The target was a STAS/SEC14 domain-containing protein from Bacteroidota.

Target sequence: MTTHKVYSTHFDSELDSVISIWKGYSTSIQFREGTEEMLGIIESNRTQKVLVDLKEMVLIGKDDQEWMDRSFLPSAIEKGMKIVAVVQPDYYFNKVAVESIVYKINQQLLTVNFFKTIEDARVWLKNEK

Starting antibody Fv, numbered sequentially along each chain: VH: QVQLQETGGGLVQPGGSMKISCVTSGFTFSDYGMSWVRQSPGKGLEWVAEIEPEANDYTTYYAPSVKGRFTVSRDDSQNMVYLQMNNLRAEDTGIYYCAQQSGYYFPLSYWGQGTTVTVSS VL: DIVLTQTPLTLPVSPGQRATISCRASQSVTGFFFIRLNWYQQKPGQPPKLLVHAAAILQSGVPARFSGSGSGTDFTLTIHPVEPEDFATYYCQQTRSLTDTFGGGTKLEIK

The two are predicted to dock like this:
């Protein structure tokens, strides 16, 4: 029996970016494991750029989202992450006017930009320094 | 058709205990978080508790006003969510709604009709 | 806890006019991925009904005369034009923190 993976993460050398694609329903364990894999790839490639594709992602819990904000993001920034492109579901992107968000954590800045398609996110990341 | 129905409300003395229930149908219950929200005259809506699905380890959260006194639980085989209320106070009086959570931002998409809990001597 | 302050408490309007209801949060309700601010309508004797989620997304079946906007700490619900069935109490809700909170409500009344 083949089970569907809820995430796939790899380093894209052309974009100098970590690419993380999420599909379907993730458990808290799968979410934490996938984000830890992302951290490892960020660290090993010393990359500043991350693409997170949530287009087909269904749900993660409140505690997992809080953990991401309080634990994952500071760790990723410490390891060099500065720029994140987020691909959002169509039902959200077409309805919500969202500008780029800049987070400041421990005097370091994280820029987050949002996209309808992975193709648009890739174009944006290619042009970021 | 999504349906939620609360039962088990009534009159209870201060310091007493009560368990209320919510039976659901018309959706895959095990995929959704469930919340309890209460409403009293003069206080509007107050979120009370929630329980996430099995995929999120049935994690529970409570409003500060009820934490330590109330316990939310669920039975996915029966499509039921429960609220055990202990050490009840007059300020716990109100209409208790169960509601289905959905999405990444946890809106309360569907609500029951509510059951009334009255805490009075 | 994130405190939501709604203004006004009571909003008298005539049918056909624009109604604007404000919700201000004590701290940002924008999460990393999504804005976590929702709006509900409640008529007497009925449970609340979800109108808007993620600040601006209309729930299925909600008329286009309703719209939501805002980000960070400042949000609005606009009804234009107001119809007779819209006279009700409106609540905002945040789900950014682990503990949800509601605003105090705004009663839309016929002028």
């Amino acid at each position: 029996m083949t089970t569907h993976k809820v995430y796939s993460t790899h380093f894209d050398s052309e974009l100098d970016s970590v690419i993380s694609i999420w599909k379907g329903y993730s458990t808290s364990i799968q979410f934490r494991e996938g984000t830890e894999e992302m951290l490892g790839i960020i660290e090993s490639n010393r990359t500043q750029k991350v693409l997170v594709d949530l287009k087909e992602m269904v749900l993660i819990g409140k505690d997992d989202q809080e953990w991401m904000d309080r634990s994952f993001l500071p760790s990723a920034i410490e390891k060099g992450m500065k720029i994140v492109a987020v691909v959002q579901p169509d039902y959200y992107f077409n309805k919500v006017a969202v500008e780029s968000i800049v987070y400041k954590i421990n005097q370091q800045l994280l820029t987050v930009n949002f996209f309808k398609t992975i193709e648009d996110a890739r174009v944006w990341l290619k042009n970021e320094k | 058709q999504v349906q939620l129905q609360e039962t088990g409300g009534g009159l209870v003395q201060p310091g007493g205990s009560m368990k209320i229930s919510c039976v659901t149908s018309g959706f895959t219950f095990s995929d959704y978080g469930m919340s309890w929200v209460r409403q009293s005259p003069g206080k509007g809506l107050e979120w009370v508790a929630e329980i996430e699905p099995e995929a999120n380890d049935y994690t529970t959260y409570y409003a500060p006003s009820v934490k330590g006194r109330f316990t939310v639980s669920r039975d996915d085989s029966q499509n039921m969510v429960y609220l055990q209320m202990n050490n009840l106070r007059a300020e716990d009086t109100g209409i208790y709604y169960c509601a289905q959570q959905s999405g990444y931002y946890f809106p309360l998409s569907y609500w029951g009709q509510g059951t009334t809990v009255t805490v009075s001597s | 806890d994130i405190v939501l302050t709604q203004t006004p408490l009571t909003l008298p309007v005539s049918p056909g006019q624009r109604a604007t209801i404000s919700c201000r949060a004590s701290q940002s309700v924008t999460g990393f991925f999504f804005i976590r601010l929702n709006w509900y309508q409640q008529k007497p004797g009925q449970p609340p009904k979800l109108l808007v989620h993620a600040a601006a997304i209309l729930q299925s079946g909600v008329p286009a005369r309703f719209s939501g906007s805002g980000s960070g700490t400042d949000f609005t619900l606009t009804i234009h034009p107001v119809e007779p069935e819209d006279f009700a109490t409106y609540y905002c809700q945040q789900t950014r923190s682990l503990t949800d909170t509601f605003g105090g409500g705004t009663k839309l009344e016929i002028k």

All structures and binding effects described here came from computation rather than measurement.

The first variant put leucine in place of VH Asn56 and tyrosine in place of VL Arg96, and predicted binding was stronger. The asparagine had only grazed a target loop, whereas leucine rested against its Leu59 and Gly61, plausibly a better match for that nonpolar spot. The tyrosine gave up arginine's salt bridges to target Glu66 and Asp69 and lay against Asp69 instead. With both swaps kept, this design became the incumbent, the base for further changes.

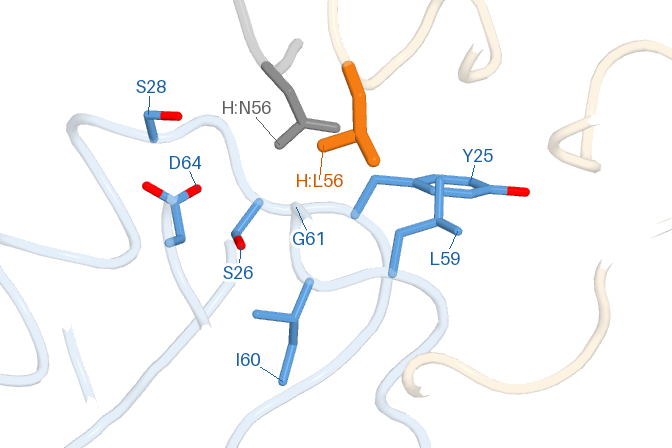
Leucine (orange) in place of VH Asn56 (gray), with target residues including Leu59, Ile60 and Gly61 in blue. Each close-up shows one of several predicted models, with close polar atoms joined by dashes; the description keeps to bonds found in a majority of the models.

Aspartate in place of VH Ser102 and leucine in place of VL Phe33 left predicted binding about the same. Neither residue at VH 102 made a lasting contact. The leucine kept phenylalanine's packing with target Leu54 and Met68 and exchanged Ile60 for Val52 and Val86, suggesting that this hydrophobic patch did not require a ring. The incumbent stayed.

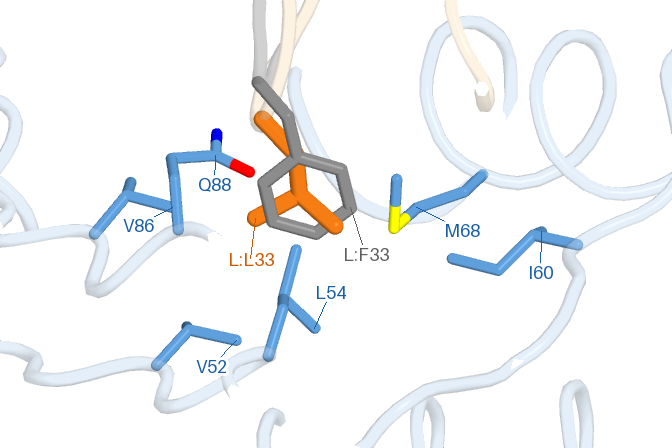
Leucine in place of VL Phe33, with target Val52, Leu54, Met68 and Val86.

The next variant combined proline in place of VH Glu50, leucine in place of VL Phe33, and alanine in place of both VL Arg36 and VL Thr95. Predicted binding was far weaker, and the swaps were dropped. The salt bridges from VH Glu50 to target Lys62 and from VL Arg36 to target Asp69 vanished, and the leucine held only target Met68. VL 95 remained peripheral. Since the leucine had been tolerated before, the lost charge pairs were the likelier cause.

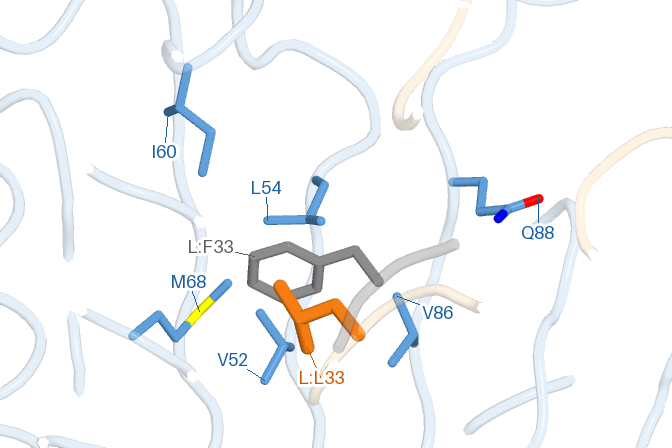
Leucine in place of VL Phe33, with target Leu54, Ile60 and Met68.

Arginine in place of VH Tyr104, methionine in place of VL Phe32, glycine in place of VL Arg36 and isoleucine in place of VL Ala54 were together expected to hurt greatly. The antibody could not be placed reliably, so its new contacts were unknown. In the incumbent, which was retained, VH Tyr104 and VL Phe32 both lay among hydrophobic target residues and VL Arg36 paired with target Asp69, so several anchors may have gone at once.

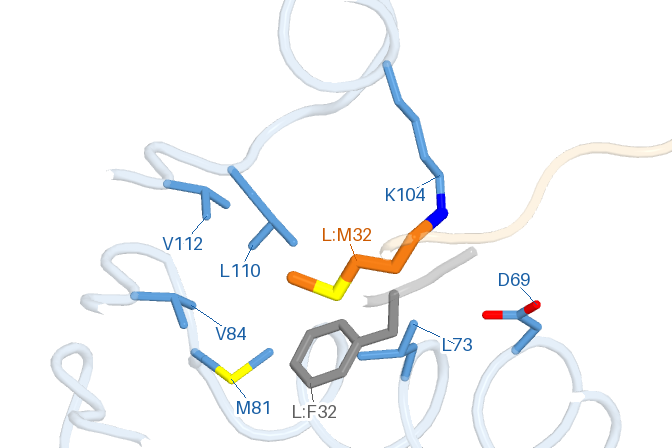
Methionine in place of VL Phe32, with target Leu73, Met81 and Val84.

With leucine in place of VH Ala55, phenylalanine in place of VL Thr30 and tyrosine in place of VL Phe34, predicted binding grew stronger. The leucine kept alanine's contact with target Tyr25, added a backbone hydrogen bond to it and reached Leu59. Where threonine had met target Ile101 and Tyr103, phenylalanine settled against Leu73, Ile105, Leu110 and Val112, a greasy surface suited to its ring. The tyrosine traded packing against target Tyr92 for a hydrogen bond to Gln65. No single swap could be credited, and all three entered the incumbent.

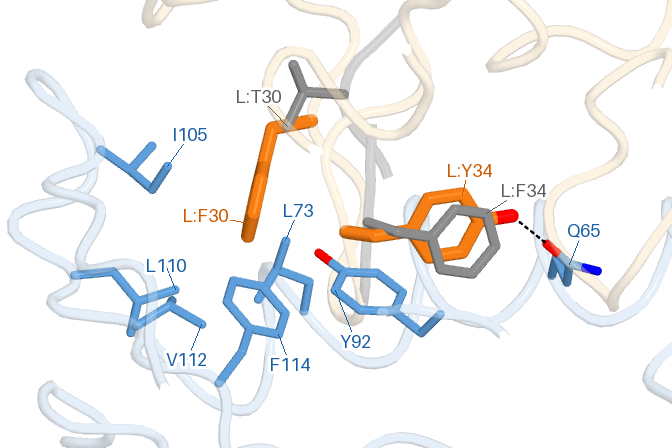
Phenylalanine in place of VL Thr30 and tyrosine in place of VL Phe34, with target Gln65, Leu73, Ile105 and Leu110.

Aspartate in place of VH Glu52, arginine in place of VH Tyr104 and leucine in place of VL Phe32 made predicted binding much weaker. The leucine still touched target Phe72 and Leu73 but no longer reached Val52, Met68, Met81 or Val84, probably underfilling that pocket. Arginine preserved the hydrogen bond to target Gln88 but brought a charge beside nonpolar Met57 and Pro89. Aspartate lost only a faint contact with target Lys62. None was kept.

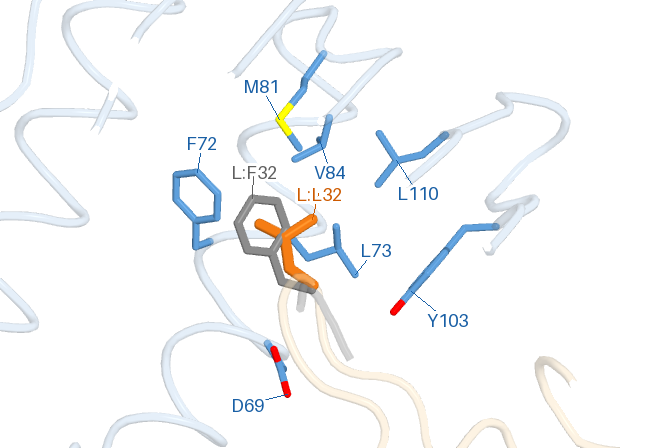
Leucine in place of VL Phe32, with target Phe72, Leu73, Met81 and Val84.

A variant with valine in place of VL Phe30 and phenylalanine in place of VL His53 had weaker predicted binding. The small valine met target Tyr103 instead of the patch around Leu73 and Leu110. At framework position VL 53, phenylalanine still leaned on target Tyr92 but could not make histidine's hydrogen bond to its backbone. Either loss could have mattered, and the incumbent stood.

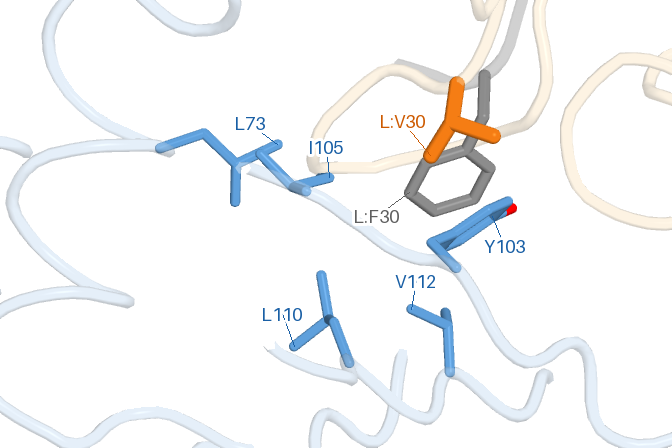
Valine in place of VL Phe30, with target Leu73, Tyr103 and Leu110.

Next came serine in place of VH Leu55, asparagine in place of VH Phe106, glutamate in place of VL Phe30 and phenylalanine in place of VL Tyr34. The set was expected to hurt badly and was discarded. Serine kept target Tyr25 but lost Leu59, asparagine gave up packing against target Lys62, and glutamate left the hydrophobic patch to skim target Lys104. At VL 34, contact with target Tyr103 replaced the hydrogen bond to Gln65. Losing so much nonpolar packing was a likely explanation.

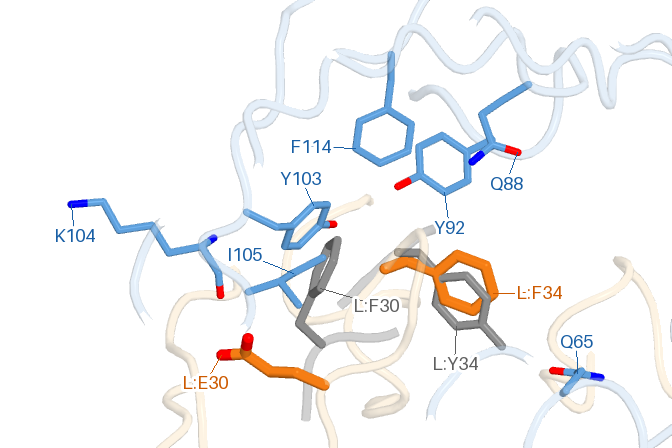
Glutamate in place of VL Phe30 and phenylalanine in place of VL Tyr34, with target Gln65, Tyr103 and Lys104.

Arginine in place of VH Tyr104, tryptophan in place of VH Tyr105, glycine in place of VL Leu58 and methionine in place of VL Leu98 gave far weaker predicted binding. Arginine hydrogen-bonded to the target backbone at Leu54 and Met57, which may not have repaid the cost of taking its charge out of water. Tryptophan lost the packing against target Tyr92, glycine the backbone hydrogen bond to target Asn94, and methionine the contact with target Asp63. VL Phe32 also lost part of its pocket. The incumbent was unchanged.

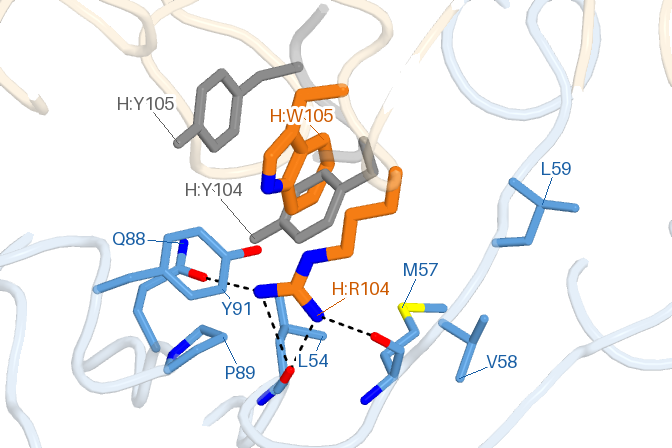
Arginine in place of VH Tyr104 and tryptophan in place of VH Tyr105, with target Leu54, Met57 and Gln88.

Another variant carried isoleucine in place of VH Gly103, histidine in place of VH Tyr104, and asparagine in place of both VL Arg36 and VL Gln59. Predicted binding weakened sharply, so it was set aside. The antibody shifted on the target, with isoleucine meeting target Tyr25 and histidine bonding to the backbone of target Val58 instead of to Gln65 and Gln88. VL 59 had little contact to lose, but the short, neutral asparagine at VL 36 forfeited the salt bridge to target Asp69, probably a costly change.

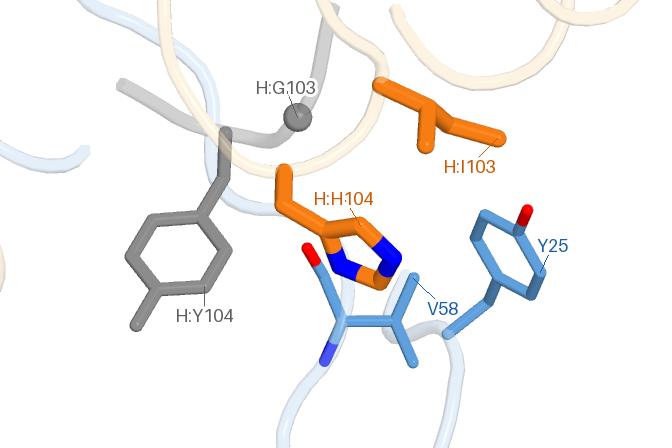
Histidine in place of VH Tyr104 and isoleucine in place of VH Gly103, with target Tyr25 and Val58 and the old binder laid onto the new pose.

Tryptophan in place of VL Phe32, arginine in place of VL Ile57 and tyrosine in place of VL Leu98 were expected to hurt severely. Tryptophan kept target Met68 but otherwise packed against Phe31, Leu54, Met57 and Ile60, as though too bulky for phenylalanine's pocket. Arginine left target Tyr92 for Gln88, Val98 and Phe114. Tyrosine gained a hydrogen bond to target Asp63, while VH Tyr61 lost one to the same residue. The incumbent held.

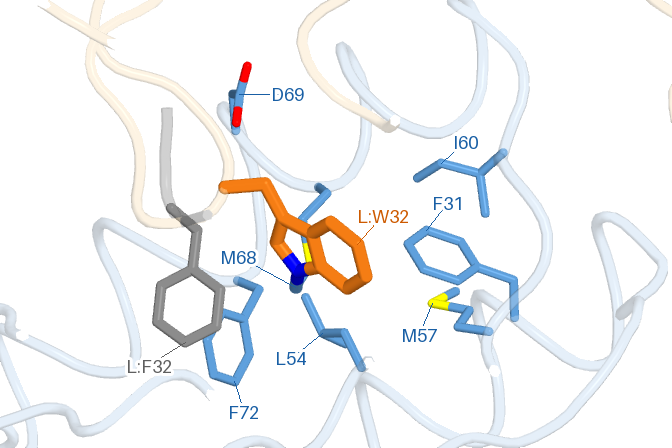
Tryptophan in place of VL Phe32, with target Phe31, Leu54, Met57 and Met68.

With arginine in place of VH Gly103, lysine in place of VL Gly31 and tryptophan in place of VL Phe33, predicted binding was much weaker. The glycines had hardly met the target, whereas arginine reached its Leu59 and Tyr92 and lysine paired with its Glu66. Tryptophan spread onto target Phe72, Met81 and Val84, where VL Phe32 sat in the incumbent. These added contacts did not explain the decline, though the antibody shifted, suggesting crowding or a need for glycine's flexibility. The swaps were rejected.

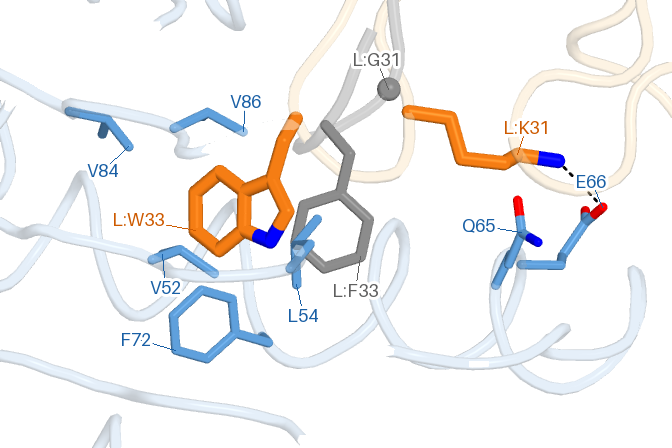
Tryptophan in place of VL Phe33 and lysine in place of VL Gly31, with target Val52, Glu66, Phe72 and Val84.

Aspartate in place of both VH Ser102 and VH Ser109, phenylalanine in place of VH Tyr104 and lysine in place of VL Arg36 were together expected to help. VH Asp109 formed a salt bridge to target Lys95 where serine had made no lasting contact, while VH Asp102 merely brushed target Tyr91. Phenylalanine gave up tyrosine's hydrogen bonds and nestled against target Leu54, Ile60 and Gln65, a largely nonpolar setting. Lysine preserved the salt bridge to target Asp69 and added a hydrogen bond to Gln65. Their separate shares were unknown, and all four joined the incumbent.

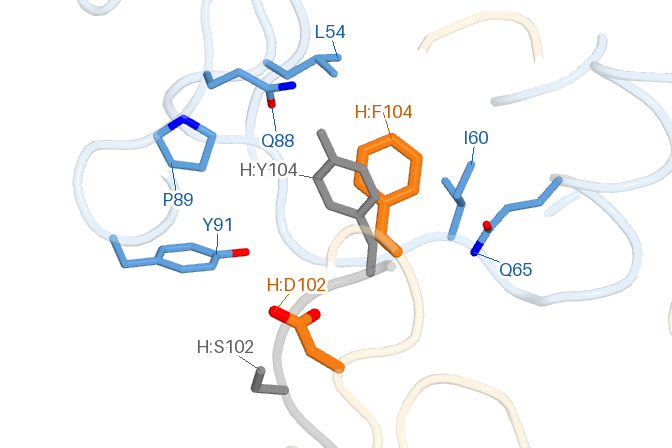
Phenylalanine in place of VH Tyr104 and aspartate in place of VH Ser102, with target Leu54, Ile60, Gln65 and Tyr91.

Tyrosine in place of VH Asp109 and glutamate in place of VL Tyr96 weakened predicted binding. The new tyrosine found no stable partner, and the salt bridge to target Lys95 was gone. Glutamate lost contact with target Arg70 and set a negative charge near Asp69. A lost attraction and a new repulsion could each have contributed, and neither swap was kept.

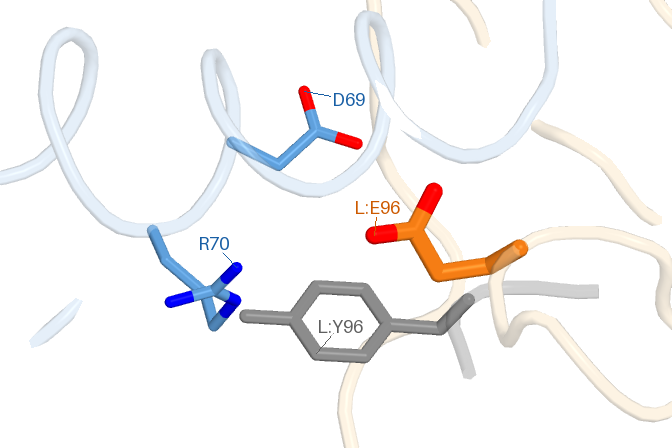
Glutamate in place of VL Tyr96, with target Asp69 and Arg70.

Alanine in place of VL Gly31, isoleucine in place of VL Leu58, phenylalanine in place of VL Tyr96 and glycine in place of VL Ser97 were expected to hurt. Alanine gained packing against target Asp69, but isoleucine lacked leucine's backbone hydrogen bond with target Ala97, and phenylalanine held target Asp69 without Arg70. VL 97 stayed marginal. The lost contacts may have outweighed the gain, and the incumbent remained.

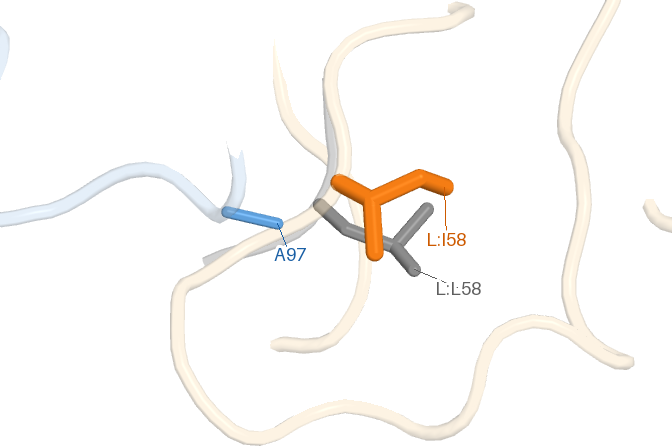
Isoleucine in place of VL Leu58, with target Ala97.

The best design overall carried Leu55, Leu56, Asp102, Phe104 and Asp109 in VH, and Phe30, Tyr34, Lys36 and Tyr96 in VL. Its predicted binding was far stronger than that of the starting antibody, and its interface was modelled with confidence.

Final sequence: VH: QVQLQETGGGLVQPGGSMKISCVTSGFTFSDYGMSWVRQSPGKGLEWVAEIEPELLDYTTYYAPSVKGRFTVSRDDSQNMVYLQMNNLRAEDTGIYYCAQQDGFYFPLDYWGQGTTVTVSS VL: DIVLTQTPLTLPVSPGQRATISCRASQSVFGFFYIKLNWYQQKPGQPPKLLVHAAAILQSGVPARFSGSGSGTDFTLTIHPVEPEDFATYYCQQTYSLTDTFGGGTKLEIK

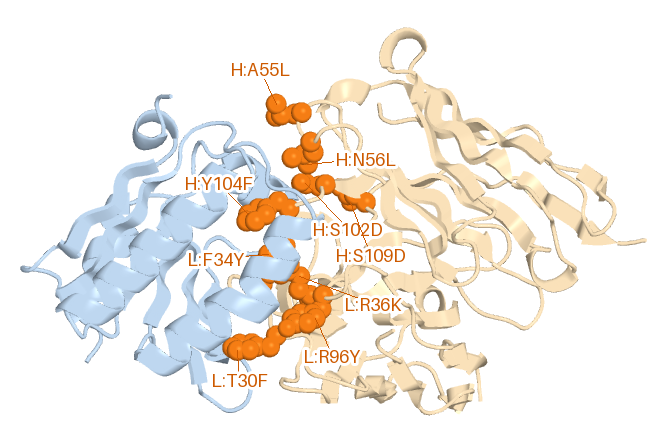
The whole final complex, with the target in pale blue, the binder in pale orange and side chains that differ from the start as orange spheres.

Taken together, the predictions favored well-fitted nonpolar side chains on this target's hydrophobic surfaces, although swaps always came in groups and each preference was an inference. Phenylalanine suited VL 30 against target Leu73, Ile105 and Leu110, VL 32 in the target pocket around Phe72, Met81 and Val84, and VH 104 against target Leu54 and Ile60. VL 33 appeared to accept phenylalanine or leucine, and leucines at VH 55 and 56 covered the target loops at Tyr25 and Leu59. Tyrosine fitted VH 105 beside target Gln88 and Tyr92, and VL 96 beside target Asp69 and Arg70.

Around that core, the predictions favored complementary charges: acids at VH 50 and VL 100 for target Lys62, aspartate at VH 109 for target Lys95, and lysine or arginine at VL 36 for target Asp69. They disfavored variants that removed such pairs, put arginine or histidine at VH 104, placed glutamate at VL 30 or 96, shrank VL 30 or 32, introduced tryptophan at VL 32 or 33, or replaced VH Gly103 with a large side chain.